# Side-chain swaps in a nanobody against an SCP-2 sterol transfer family protein

Target, an SCP-2 sterol transfer family protein from Pseudomonadota (possibly one domain of it): MSEFIQKIVTGINGKIDGVDMSKSIALNIKDEGFIIIDDQGARAEEAEADCTISCSAKTFKGLVDGSVNPMTAVMMGKIKIGGDKMVAMNLGKIFG

Starting nanobody (VHH): QVQLVESGGGMVQPGGSLRLSCAASGFTFSLSNFHWVRRAPGKGPEWVSTIDNLAGLTSYADSVEGRFTISRDNAKNTLYLQMNSLKPEDTALYYCAKVSTENFFTQTYYWGQGTQVTVSS

A model of the two together, with the target as the first chain:
Amino acid sequence: MSEFIQKIVTGINGKIDGVDMSKSIALNIKDEGFIIIDDQGARAEEAEADCTISCSAKTFKGLVDGSVNPMTAVMMGKIKIGGDKMVAMNLGKIFG
Amino acid sequence: QVQLVESGGGMVQPGGSLRLSCAASGFTFSLSNFHWVRRAPGKGPEWVSTIDNLAGLTSYADSVEGRFTISRDNAKNTLYLQMNSLKPEDTALYYCAKVSTENFFTQTYYWGQGTQVTVSS
């Protein structure tokens, strides 16, 4: 597990209280690894989920800190969102 | 209501240092992501630096990396930008900005009024 993935997992678990995770989110971060987020929290694990978000580490970092516009990134193919796209809105509550 | 107030700007000679502050109120500071953005004379806005609230990750524009350091003090609700080895091209009005990503797909930006940094003779 990369240091990048470990930091993200720790950060998510510190902010997940009160967020509705009855639907799961999988993060596929190119060249870093995989994260699953569900009602048991976040962990560094590849798993099927209700919503899958795939992007590079650079793009993901920008999504977290708000420096990347998600709508533009989807249009340019920098983010691929699979499954239930409405579930991705819960990720915004975690990112802040 | 969201309020961001920058301070710490001024006039400094090339090679000098300044520390900018951004005092924040009207929202939960520790759960927010922040940016420094600058606008040089006759130019549009240029992103300078970002700090997240999730993993403590920071990022910098190539033009300032190694010279500028973004930091935050959640206890004081204050964002900082330490600017070292200043160059004339760093002359600009510096803004702090808060970005909300609560809905993931919708970004809302809140801006301060800016603090002037002038690097000259």

The target site is largely helical, with nonpolar residues such as Phe4, Val64, Met89 and Phe95, charges at Lys15, Lys61 and Asp65, and a loop from Gly66 to Asn69.

None of these nanobodies has been made or assayed; structures and outcomes alike are computed. Numbering runs sequentially along each chain, not by an antibody scheme. Below, residues belong to the binder unless marked as the target's. Each candidate is compared with the parent sequence, the best design up to that point.

## 1. L54I/Q107R

Could L54I/Q107R weaken the interaction with the target?

Prediction: Unlikely; it should strengthen it greatly, and both swaps carry forward. The starting design has no reliable binding pose. Now Ile54 in CDR2 nestles against target Gly11, Lys15, Val64, Ile94 and Phe95, while Arg107 in CDR3 hydrogen-bonds to the target backbone at Gly66 and Val68. Isoleucine branches closer to the backbone than leucine and may fit this mostly nonpolar patch better, but either swap could be responsible.

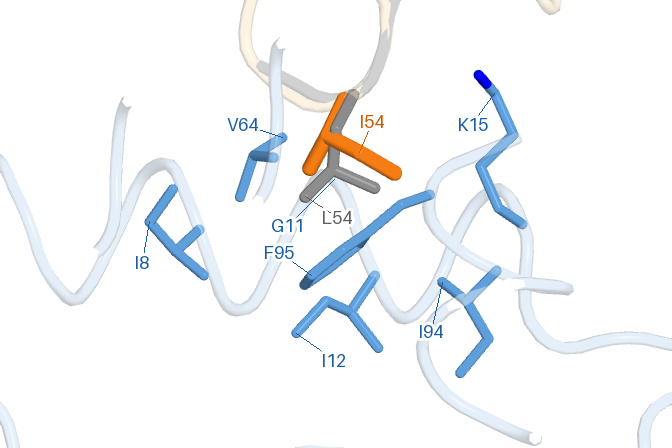
L54I, old side chain gray and new orange, with target residues including Val64, Ile94 and Phe95 in blue. Only one of the repeated predictions is pictured each time, with dashes for its possible hydrogen bonds; the text goes by what most predictions agree on, which may be fewer bonds.

## 2. I54W/L57Q

Does the I54W/L57Q candidate outperform the parent sequence at binding?

Prediction: No, it underperforms badly. The parent's Ile54 occupies its nonpolar patch and Leu57 lies against target Phe4 and Lys61, but the candidate finds no convincing pose. Tryptophan may be too bulky, or glutamine too polar.

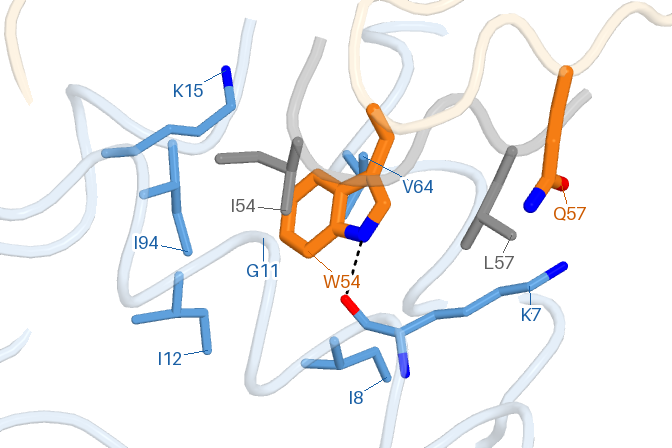
I54W/L57Q with target Ile8, Lys15, Val64 and Ile94.

## 3. L57W/F104Y/R107Q

Does L57W/F104Y/R107Q damage binding to the target?

Prediction: It does; binding suffers heavily. Trp57 reaches more of the target, and Gln107 keeps arginine's backbone hydrogen bonds. In CDR3, however, Tyr104 loses phenylalanine's contacts with target Ile53, Leu63, Leu91 and Gly92. That greasy pocket may reject a hydroxyl, although the swap is not tried alone.

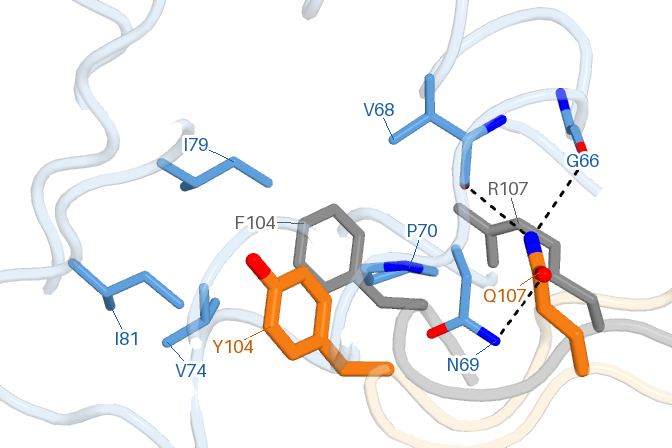
F104Y/R107Q with target Gly66, Val68, Asn69 and Pro70.

## 4. L57F/F105Y

Could L57F/F105Y weaken the interaction?

Prediction: Unlikely; it should strengthen it, and both swaps join the parent sequence. Phe57 keeps leucine's contacts and adds target Lys7 and Ile8. Tyr105 in CDR3 still touches target Met71 and Met89, adds target Ile81 and Ala88, and hydrogen-bonds to the backbone of target Lys85. Broader packing and a satisfied polar group plausibly both help.

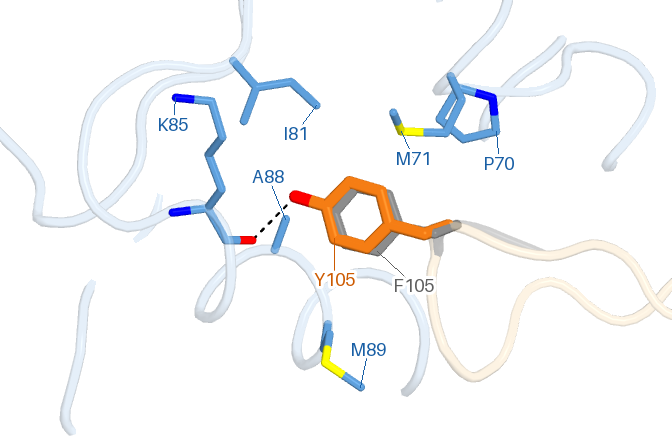
F105Y with target Met71, Ile81, Lys85 and Met89.

## 5. T50G/T101F/E102N

Does the T50G/T101F/E102N candidate bind better than the parent sequence?

Prediction: Yes, it outperforms, and all three swaps are kept. Like threonine, Phe101 in CDR3 pairs its backbone with target Gly96, but it also spreads over target Val64, Asp65, Gly66, Gly92 and Phe95. Phe104 gains a backbone hydrogen bond with target Met89. Meanwhile Gly50 nearly loses touch with target Asp65, and Asn102 gives up glutamate's backbone bond to target Lys93. The added packing may outweigh these losses, though no swap is isolated.

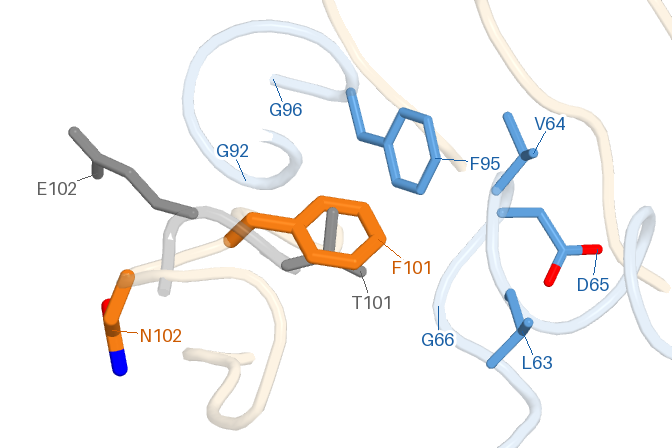
T101F/E102N with target Val64, Gly92, Phe95 and Gly96.

## 6. D52N/N53M/S59K

Is binding harmed by D52N/N53M/S59K?

Prediction: It is, severely, and no dependable pose remains. In the parent's CDR2, Asp52 rests on target Val64 and Asp65, and Asn53 hydrogen-bonds to target Lys15 and the backbone of target Phe95. Methionine's side chain cannot replace those bonds. Lysine, replacing the peripheral Ser59, might also repel target Lys61.

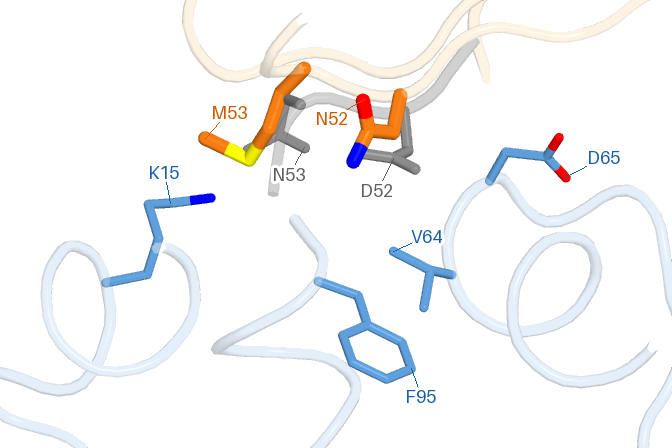
N53M/D52N laid onto the parent's pose, with target Lys15, Val64, Asp65 and Phe95.

## 7. L31I/D52E

Could L31I/D52E loosen the nanobody's hold on the target?

Prediction: Yes, it likely weakens it considerably. In CDR1, Leu31 leans on target Lys15, which Ile31 only grazes. Glu52 keeps aspartate's contacts with target Val64 and Asp65. Such modest changes do not explain so large a drop.

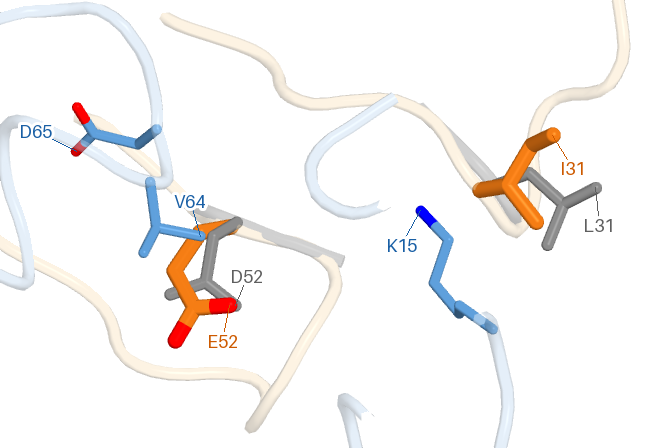
D52E/L31I with target Lys15, Val64 and Asp65.

## 8. N53D/Y109F

Does the N53D/Y109F candidate outperform the parent sequence?

Prediction: No, it falls far short. Asp53 forms a salt bridge with target Lys15 but loses asparagine's bond to the backbone of target Phe95. In CDR3, Phe109 loses tyrosine's bond to the backbone of target Gly66. Both swaps remove hydrogen-bond donors, and the new charge pair apparently cannot compensate.

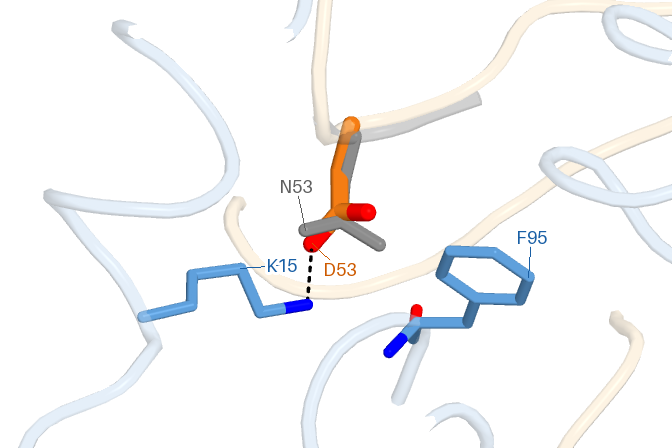
N53D with target Lys15 and Phe95.

## 9. D52Y/S100Y

Does D52Y/S100Y damage binding?

Prediction: It does; binding suffers greatly, and the candidate cannot be placed with confidence. The parent's Asp52 sits against target Val64 and Asp65, while Ser100 in CDR3 just brushes target Gly96. Large rings in place of these small residues may crowd the interface or distort the loops.

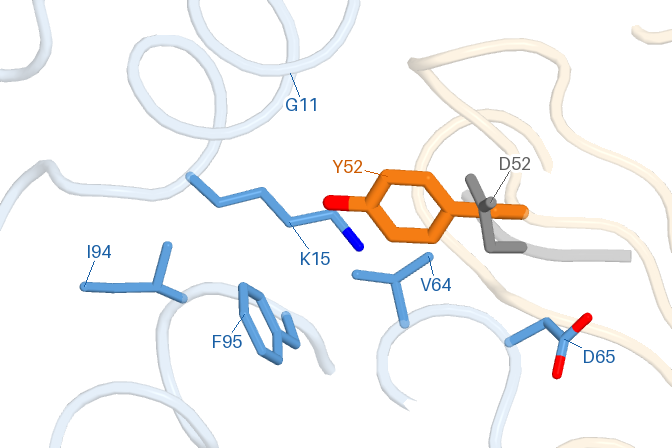
D52Y with target Lys15, Val64, Asp65 and Phe95.

## 10. N33I/I54F/F101M

Could N33I/I54F/F101M weaken the interaction?

Prediction: Yes, it likely weakens it sharply. Ile33 in CDR1 lacks asparagine's hydrogen bond to the backbone of target Phe95. Phe54 trades target Ile94 for target Ile8, and Met101 covers less of the target than phenylalanine does. Asn53 also loses its bond to target Lys15, perhaps because its larger neighbour shifts CDR2.

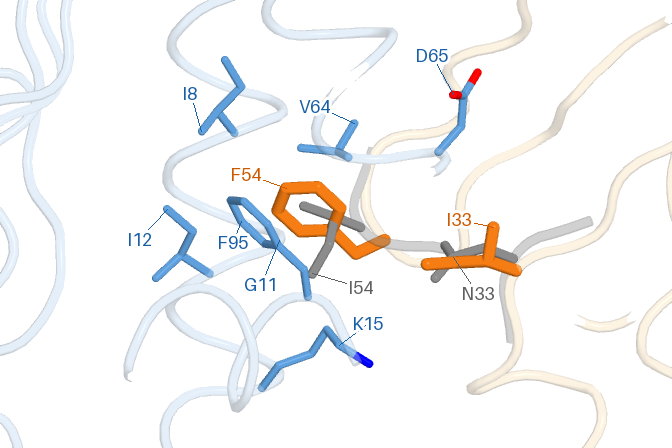
I54F/N33I with target Ile8, Lys15, Asp65 and Phe95.

## 11. L31F/D52Y/I54V

Does the L31F/D52Y/I54V candidate bind better than the parent sequence?

Prediction: No, it underperforms by a wide margin and has no credible pose. The parent's Leu31, Asp52 and Ile54 together cover the area around target Lys15 and Val64. Valine may underfill that space or the rings overfill it. Tyr52 also appears in candidate 9, which makes it a suspect.

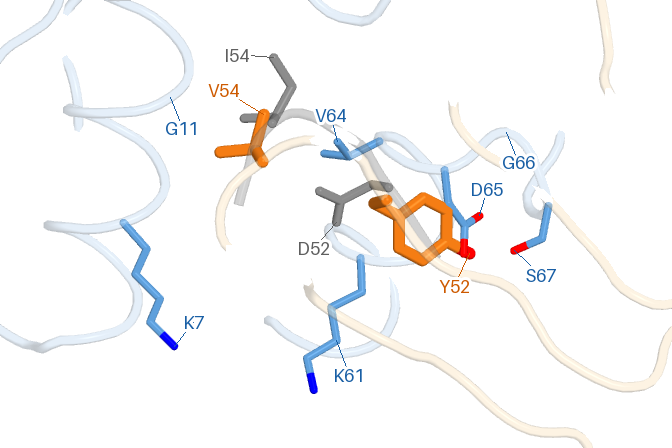
I54V/D52Y laid onto the parent's pose, with target Gly11, Val64 and Asp65.

## 12. N33W/R107S

Does N33W/R107S impair binding to the target?

Prediction: It does; binding suffers badly, and no clear pose emerges. In the parent, Asn33 and Arg107 hydrogen-bond to the target backbone at Phe95 and Val68, respectively. Tryptophan may be too large for the first role and serine too short for the second.

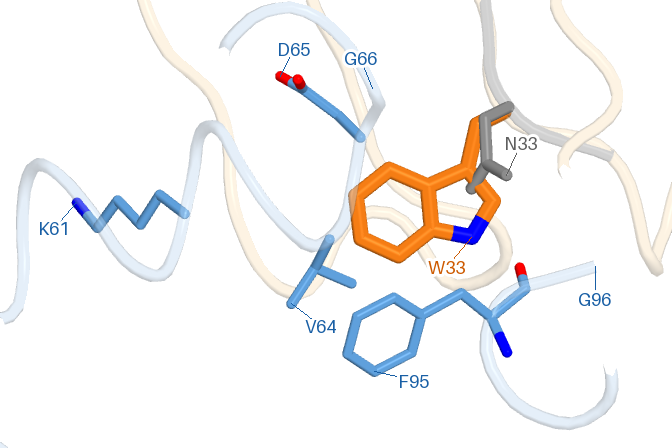
N33W laid onto the parent's pose, with target Val64, Asp65 and Phe95.

## 13. T58W/S59D

Could T58W/S59D weaken the interaction with the target?

Prediction: Yes, it likely weakens it a great deal. The parent's Thr58 and Ser59 in CDR2 hardly reach the target. Now the Trp58 backbone hydrogen-bonds to target Lys61, and Asp59 forms salt bridges with target Lys58 and Lys61, while Leu31 slips off target Lys15. These contacts, mostly gains, leave the result unexplained.

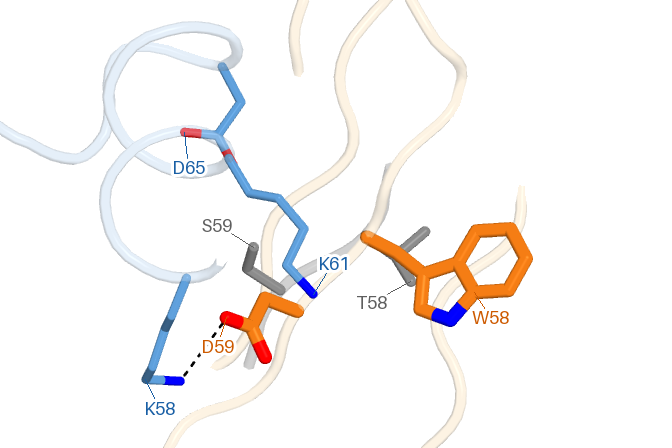
S59D/T58W with target Lys58, Lys61 and Asp65.

## 14. N53Q/F101W/Y105W

Does the N53Q/F101W/Y105W candidate outperform the parent sequence?

Prediction: No, it does far worse. Gln53 preserves asparagine's hydrogen bonds, and Trp101 still packs broadly. But Trp105 loses tyrosine's bond to target Lys85 and its contacts with target Ala88 and Met89, and Phe104 lets go of target Leu63 and Met89. The bigger rings may push CDR3 out of position.

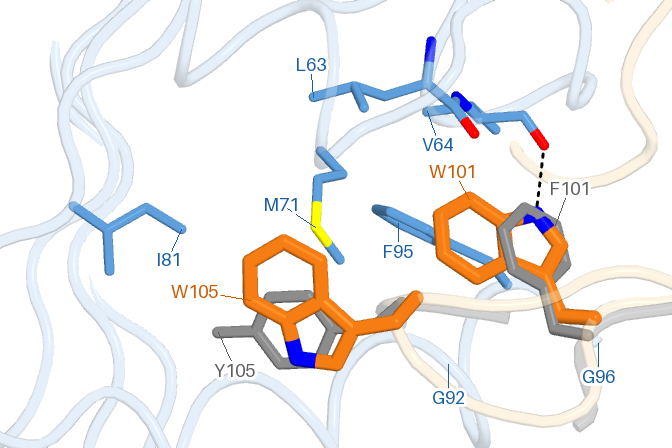
F101W/Y105W with target Leu63, Met71, Ile81 and Phe95.

## 15. A55D/N103F

Is binding damaged by A55D/N103F?

Prediction: It is, heavily, and the pose becomes uncertain. In the parent, Ala55 in CDR2 touches target Lys7, and Asn103 in CDR3 touches target Met89. The new side chains look complementary to those partners, but partly burying a charge or making room for a ring may cost too much.

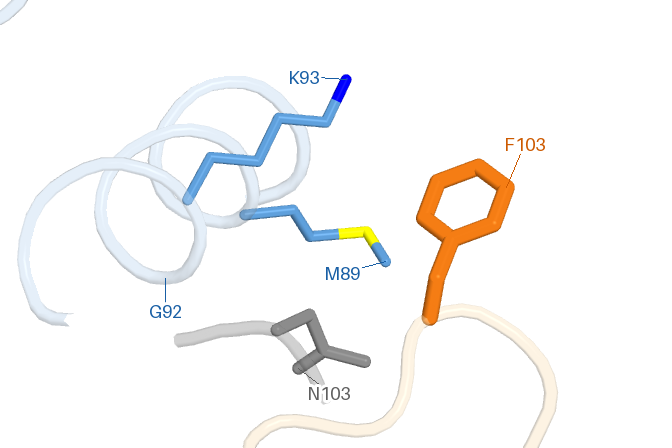
N103F laid onto the parent's pose, with target Met89, Gly92 and Lys93.

## 16. I51K/N103S/Y105E

Could I51K/N103S/Y105E weaken the interaction?

Prediction: Yes, it likely weakens it severely. Of tyrosine's partners, Glu105 retains only target Met89, suggesting that a carboxylate suits this nonpolar surface poorly. Ser103 only skims target Met89, and Phe101 loses its backbone bond with target Gly96. Lys51 in CDR2, like isoleucine, scarcely meets the target, so any effect there is probably indirect.

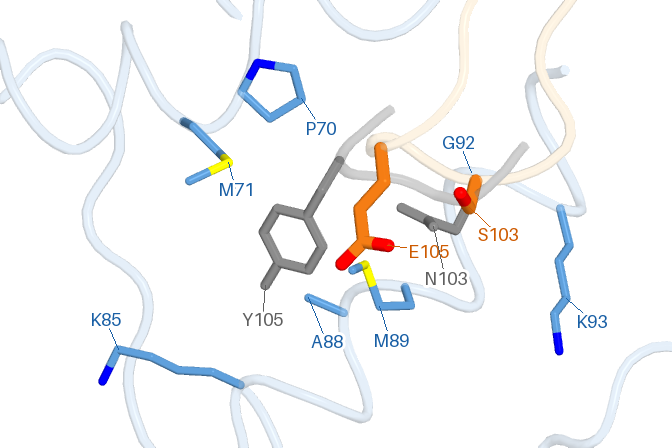
Y105E/N103S with target Pro70, Met71, Lys85 and Met89.

## Which design ranks best?

Candidate 5 ranks best and is predicted to bind far better than the start. It carries T50G/L54I/L57F/T101F/E102N/F105Y/Q107R.

Its sequence: QVQLVESGGGMVQPGGSLRLSCAASGFTFSLSNFHWVRRAPGKGPEWVSGIDNIAGFTSYADSVEGRFTISRDNAKNTLYLQMNSLKPEDTALYYCAKVSFNNFYTRTYYWGQGTQVTVSS

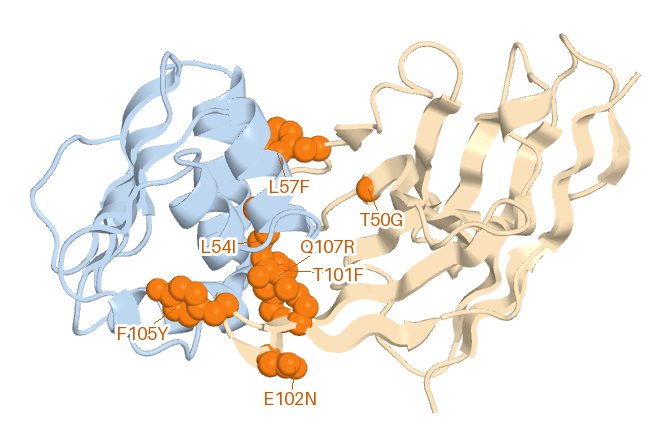
The final complex, target pale blue and binder pale orange, with side chains that differ from the start as orange spheres.

## What does this target want from a binder?

The predictions favor closely fitted nonpolar side chains. In CDR2, that means isoleucine at 54 against target Val64, Ile94 and Phe95, and phenylalanine at 57 against target Phe4 and Ile8. In CDR3, it means phenylalanine at 101 and 104, the latter reaching target Leu63 and Leu91, and tyrosine at 105, which combines packing with a hydrogen bond.

They also favor hydrogen bonds to the target's backbone, supplied by Asn33, His35, Asn53, Arg107 and Tyr109, and keeping aspartate at 52.

They disfavor candidates that introduce tryptophan at the interface, put a hydroxyl at 104 or a charge at 105, or remove those hydrogen-bond donors. New salt bridges do not rescue the candidates that form them. Because every candidate combines swaps, each single-position preference remains an inference.